How can a protein grip a surface that water already suits well? This site on CutA, a periplasmic divalent cation tolerance protein from Gammaproteobacteria, mixes carboxylates with aromatic rings, and a binder must compensate each polar group it strips of water. Our binder is a nanobody, with three binding loops, CDR1 to CDR3. Every structure and binding verdict here comes from computation, not measurement.

Target sequence: MTMPDSPTTARTDCLLVITTVDDRTLADDLAQELVEQRLAACVHILGAGRSVYRWQEEVEDAEEHTLLIKTSAPSYDSLQDWLAQRHPYETPELIALPITQGLPDYLDWIRQCTR

Starting nanobody: QVQLQESGGGLVQAGGSLRLSCAKSGRTSDIHATGWFRQAPGKEREFVAAITDKTGYTNYADSVKGRFTILRDKGMNTAYLQMNSLEPEDTAVYYCAAGRVRHLRSSRWDFWGQGTQVTVSS

A model of the two together, with the target as the first chain:
Amino acid sequence: MTMPDSPTTARTDCLLVITTVDDRTLADDLAQELVEQRLAACVHILGAGRSVYRWQEEVEDAEEHTLLIKTSAPSYDSLQDWLAQRHPYETPELIALPITQGLPDYLDWIRQCTR
Amino acid sequence: QVQLQESGGGLVQAGGSLRLSCAKSGRTSDIHATGWFRQAPGKEREFVAAITDKTGYTNYADSVKGRFTILRDKGMNTAYLQMNSLEPEDTAVYYCAAGRVRHLRSSRWDFWGQGTQVTVSS
């Protein structure tokens, strides 16, 4: 009798990184630079959304733009350092999710763009 | 614990310039950003400009872009608002704000100055 393991997630060496900013011009500038520096293959900017969060014991909200950043695992530490230095927030949202599957040619493209 | 003091307000003719200063004293290590707000008679206080200490990133209200510049003096705990091409609609009490904010356009800032009057005559 075999019991199912805890869910296991197949992973590629590609990542989806998420960050947010409250200024469209900054979002555009970050996206352009990330690709130019080969820290990301692609950055997709979602239009303004509403964030609700707790800050210093108060619940606040703000309009923010979300950056969906496609990159490779070898590039992540450089990407994180670069973003942390340039992001205006004291505690920026900067998280990575593993890409478990993808079109092989697309994943290869991500790797080539970010080395 | 932190005190903010504005200066540099006054009367100026339309098309003129003024530079506001915000001197910060006390426990300034708690300050991550500095901003300027203004309030005209009968209106709500509105955001003008802000700058972060970490990166020097700036954000401006649309109504002042291209005319106003926020600056900081790294060594003197002072922020400035250079106001050029002033218009009568810029007439307001200008407030300096400072603190730890998650977003530069936040309306919730930890410390506020007393305000300085700017009057632009036609």

Numbering runs sequentially along each chain, and residues are the nanobody's unless marked as the target's. The starting design, which has no reliably predicted pose, begins as the current lead.

## Variant 1: CDR2 and CDR3

Q: Estimate whether K54L/N59D/L104F improves, impairs, or maintains binding.

A: Likely impairs. CDR2 loses a positive charge and gains a negative one, which may suit an acidic site poorly, while CDR3 gains a ring. Neither design has a trustworthy pose to confirm this.

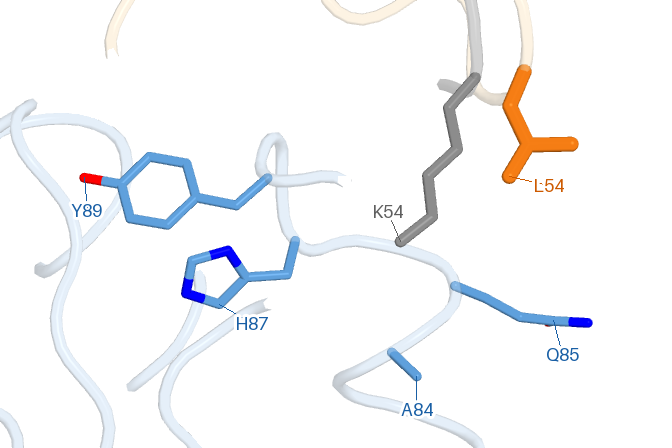
K54L with target A84, Q85, H87 and Y89; the old side chain is gray, the new one orange and target residues blue. In every panel, a dashed line is a polar contact in that particular model; a bond that most other predictions lack is treated as absent in the text.

## Variant 2: Two basic residues

Q: True or false: K54F/R108K would boost affinity for CutA.

A: False; predicted affinity goes down. CDR3 keeps its charge while CDR2 again loses a lysine, but the two effects cannot be separated.

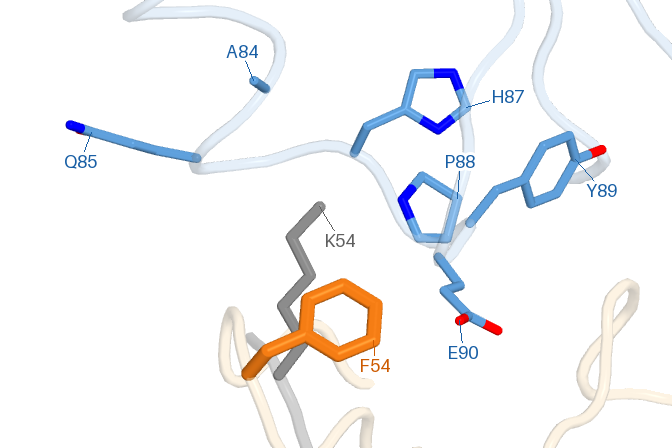
K54F with target A84, Q85 and H87 to E90.

## Variant 3: Valine to glutamate

Q: Does V101E make the nanobody a weaker binder?

A: Yes, weaker in the prediction. A new carboxylate in CDR3 may repel the target's acids, though the nanobody's placement remains uncertain.

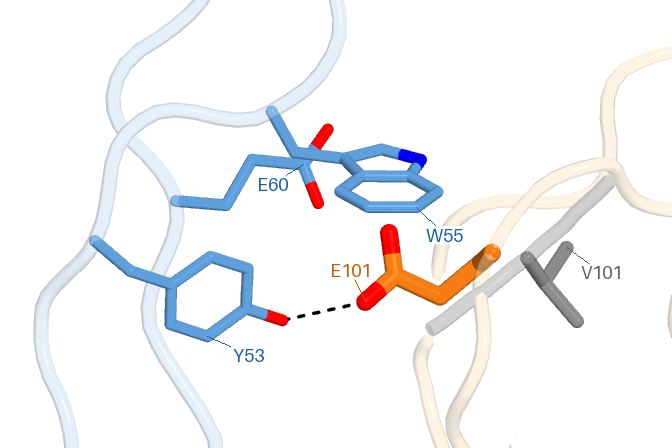
V101E with target Y53, W55 and E60.

## Variant 4: An arginine pair

Q: Would you expect R102V/R108G to improve, impair, or maintain binding?

A: It likely impairs it. CDR3 gives up two arginines, plausibly reducing attraction to the acidic surface.

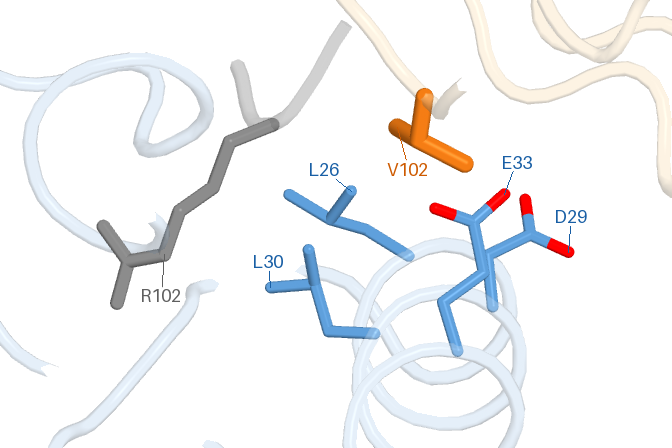
R102V, with the old binder laid onto the new pose, and target L26, D29, L30 and E33.

## Variant 5: Two hydroxyls

Q: True or false: V101T/D110Y would raise affinity.

A: False; computed affinity falls. These CDR3 swaps remove a negative charge, so net charge cannot be the whole story. No dependable contacts explain the result.

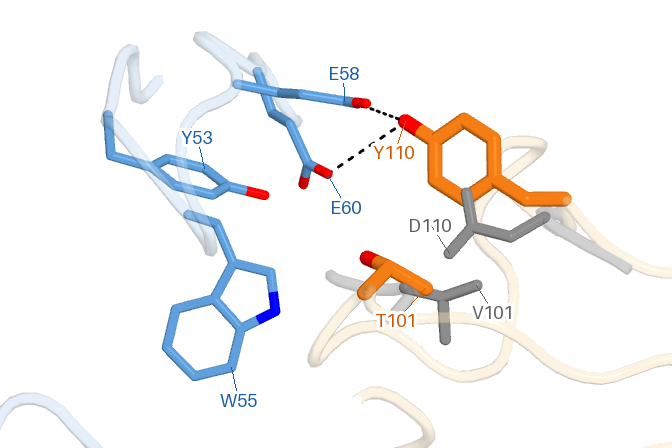
V101T/D110Y, with the old binder laid onto the new pose, and target Y53, W55, E58 and E60.

## Variant 6: Histidine and valine

Q: Does R100H/R108V weaken binding?

A: Yes, it is predicted to. Mostly neutral histidine and nonpolar valine replace two CDR3 arginines, so lost charge is again a suspect.

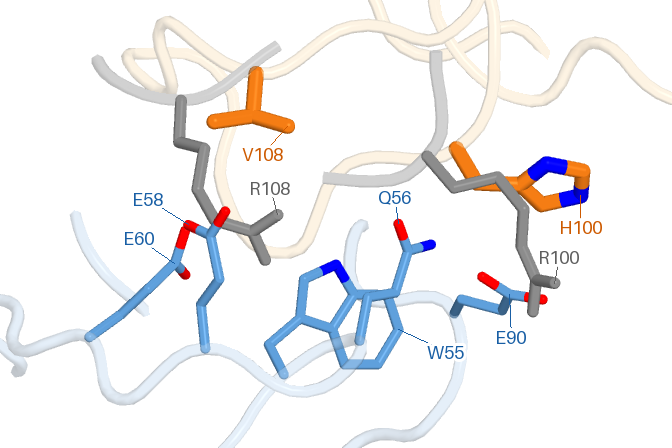
R100H/R108V with target W55, Q56, E58, E60 and E90.

## Variant 7: Serine to glutamine

Q: Estimate whether S106Q improves, impairs, or maintains binding.

A: Likely impairs. A longer polar side chain enters CDR3, but with no settled pose the cause is unclear. The starting design remains the current lead.

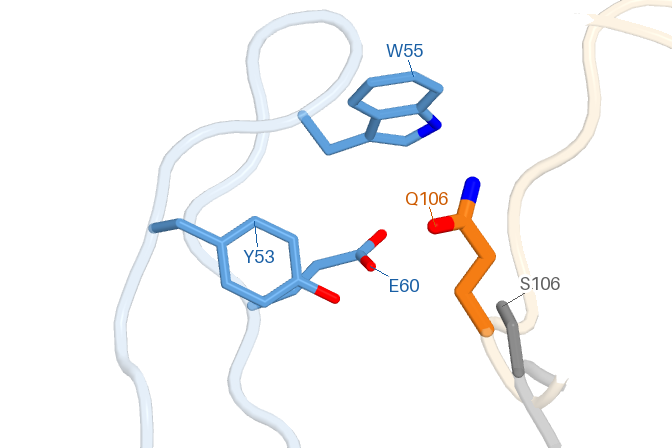
S106Q with target Y53, W55 and E60.

## Variant 8: Threonine to asparagine

Q: True or false: T55N would boost affinity.

A: True, predicted affinity goes up, and this variant becomes the current lead. A credible pose now emerges, with N55 in CDR2 hydrogen bonding to the backbone of target Q85, R86 and H87, where a helix gives way to a loop. Helix ends often leave backbone groups unpaired, and asparagine's amide probably reaches them better than threonine's hydroxyl.

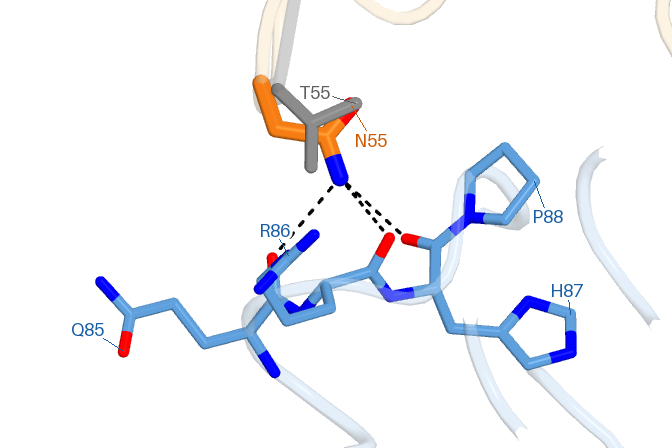
T55N with target Q85, R86, H87 and P88.

## Variant 9: Isoleucine and two tyrosines

Q: Does K54I/N59Y/V101Y make the current lead a weaker binder?

A: Yes, far weaker by prediction, and the pose becomes uncertain. In the current lead, K54 hydrogen bonds to the backbone of target A84, H87 and Y89, which isoleucine's side chain cannot do. N59 only grazes target D22 and D23, and V101 target W55, although tyrosines there might add crowding.

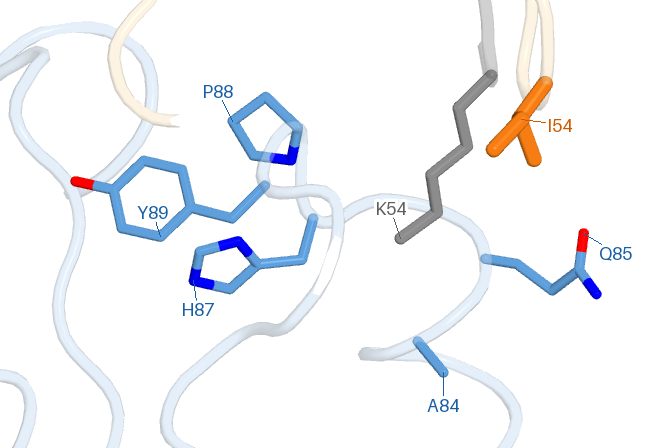
K54I with target A84, Q85, H87, P88 and Y89.

## Variant 10: Charged positions in CDR3

Q: Should R105L/R108A/D110E improve, impair, or maintain binding?

A: It likely impairs it, leaving no clear pose. Alanine cannot reproduce R108's salt bridges to target E58 and E60. That seems the likeliest cost, since R105 merely brushes target D22, and D110 target Q56.

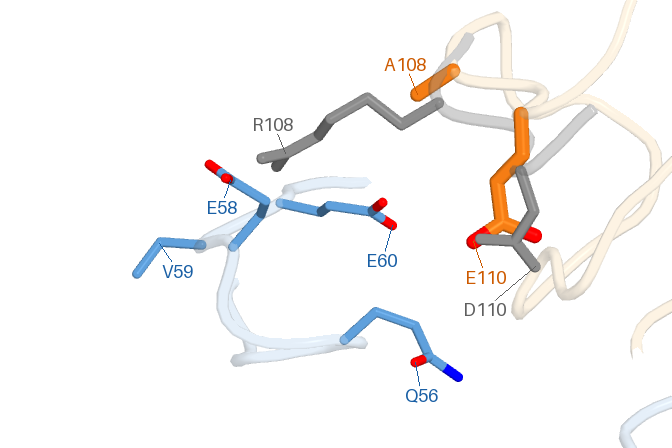
R108A/D110E with target Q56, E58, V59 and E60.

## Variant 11: Positions 55, 57 and 105

Q: True or false: N55Y/Y57N/R105T would strengthen binding.

A: False; modelled affinity drops sharply, and the nanobody can no longer be placed reliably. In the current lead, N55 engages target backbone, while Y57 hydrogen bonds to target D23 and rests against target L26 and P88. Exchanging amide and ring probably spoils both fits, with an unknown contribution from R105T.

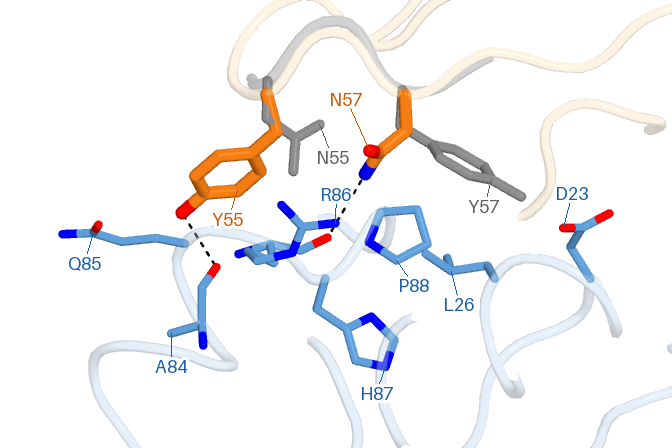
N55Y/Y57N with target D23, L26 and A84 to P88.

## Variant 12: Leucine, threonine and phenylalanine

Q: Does N55L/L104T/R108F weaken binding?

A: Yes, predicted binding is much weaker, with no dependable pose. Leucine approximates N55's size without its hydrogen bonding amide, and phenylalanine cannot make R108's salt bridges. Either loss could matter, whereas L104 only skims target D22.

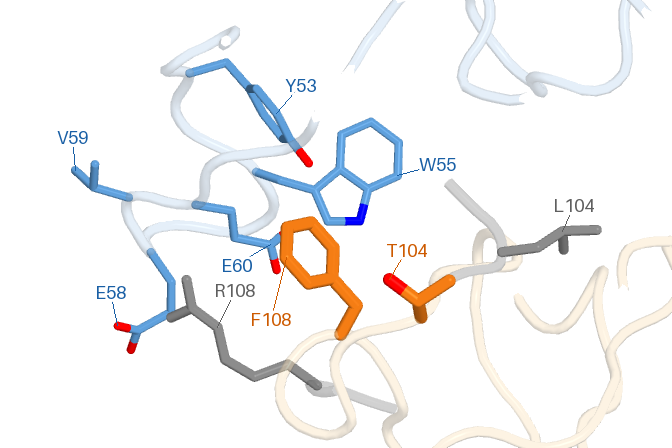
L104T/R108F, with the variant laid onto the earlier design's pose, and target Y53, W55, E58, V59 and E60.

## Variant 13: CDR1 and CDR2

Q: Estimate whether H32N/G56D improves, impairs, or maintains binding.

A: Likely improves, by a wide margin, so both swaps join the current lead. In CDR1, N32 keeps histidine's hydrogen bond to target E90 but sheds its packing there. Neither G56 nor D56 touches the target consistently, and T52 stops leaning on target P88. These contacts do not explain the gain, and neither swap can take sole credit.

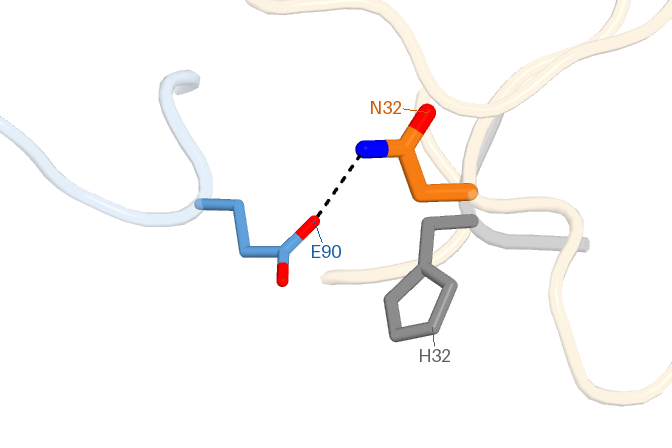
H32N with target E90.

## Variant 14: Positions 100 and 102

Q: True or false: R100Y/R102Q would boost affinity.

A: False; expected affinity falls steeply. Y100 keeps a main-chain hydrogen bond to target W55 and lies against target W55, Q56 and E90. Q102 still meets target Y53 and W55, adding target Y89 and a hydrogen bond to the target's T91 backbone. H103 trades its bond to target D22 for contacts with target Y53 and E64.

However, the salt bridges from R100 to target E90, R102 to target E64 and R108 to target E60 all disappear. Neutral contacts apparently cannot repay that lost charge pairing.

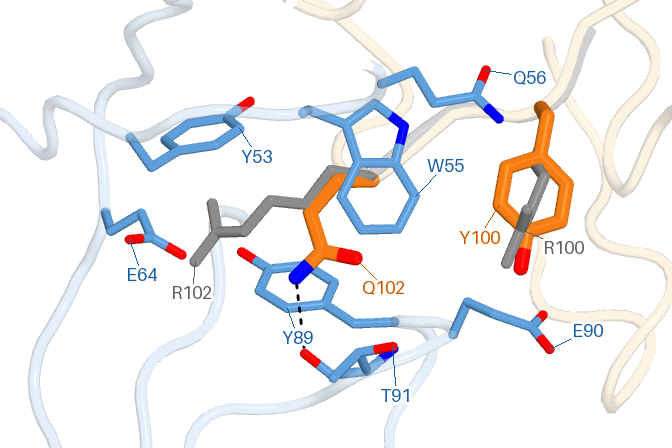
R100Y/R102Q with target Y53, W55, Q56, E64, Y89, E90 and T91.

## Variant 15: Threonine, leucine and lysine

Q: Does N55T/Y57L/R105K make the nanobody a weaker binder?

A: Yes, far weaker in the model. T55 rests on target R86 without asparagine's bonds to the backbone. L57 still sits against target L26 and P88 but lacks the hydroxyl for target D23. K105 gains hydrogen bonding to target D22 and a salt bridge to target D23, seemingly too little to offset the CDR2 losses.

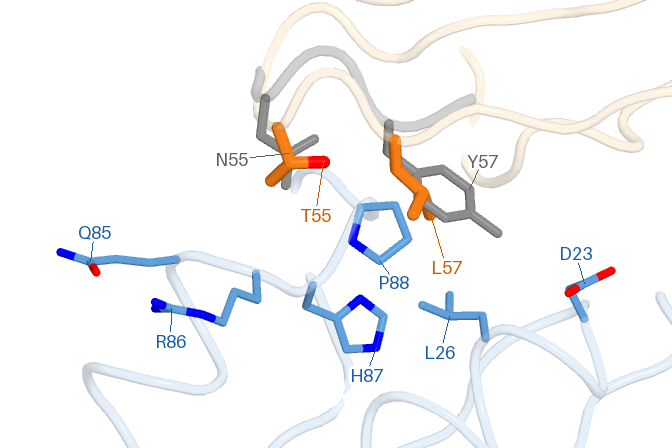
N55T/Y57L with target D23, L26 and Q85 to P88.

## Variant 16: Two aspartates and a serine

Q: Would D53L/S107G/D110Q improve, impair, or maintain binding?

A: It likely improves it, and all three swaps are kept. Positions 53 in CDR2 and 107 in CDR3 make no lasting target contact before or after, while Q110 now grazes target Q56. The unchanged H103 gains packing against target Y53 and E64 and a hydrogen bond to target Y89. Removing two carboxylates may ease repulsion, and glycine may let CDR3 settle, but no swap is tested alone.

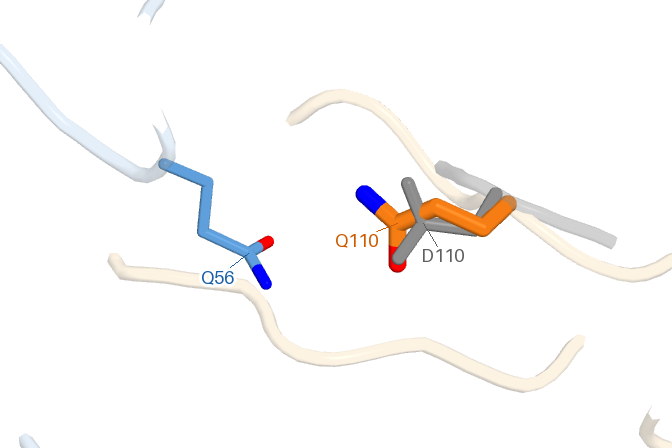
D110Q with target Q56.

## What CutA asks of a binder

The best design overall is variant 16, carrying H32N/D53L/T55N/G56D/S107G/D110Q. It is predicted to bind far better than the start, with a confidently modelled interface.

Final nanobody: QVQLQESGGGLVQAGGSLRLSCAKSGRTSDINATGWFRQAPGKEREFVAAITLKNDYTNYADSVKGRFTILRDKGMNTAYLQMNSLEPEDTAVYYCAAGRVRHLRSGRWQFWGQGTQVTVSS

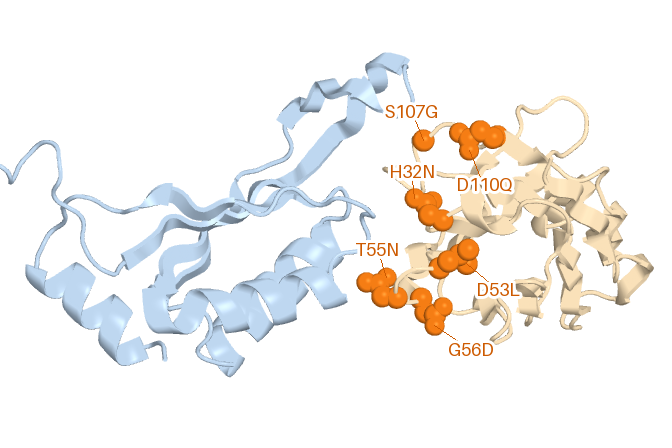
The final complex, with the target pale blue, the nanobody pale orange and side chains that differ from the start as orange spheres.

In CDR2, the predictions favor hydrogen bond donors, K54 and N55, for the target backbone between A84 and Y89. Asparagine at 55 has the cleanest evidence, as the only gain from a single swap. Y57 supplies a ring for target L26 and P88 and, with N59, hydrogen bonds to target D23. In CDR1, N32 offers target E90 a polar partner.

In CDR3, they favor arginines: R100 pairs with target E90, R108 pairs with target E60, and R102 lies against target Y53, W55 and Y89. H103, never varied, links target D22, Y53 and Y89 through hydrogen bonds.

The predictions disfavor hydrophobic side chains at 54 and 55, replacing Y57 or those arginines, and the swaps V101E and S106Q, though only the last two are tested alone. Placement seems to matter more than net charge, since the best design carries an added acid at 56, which makes no steady contact with the target.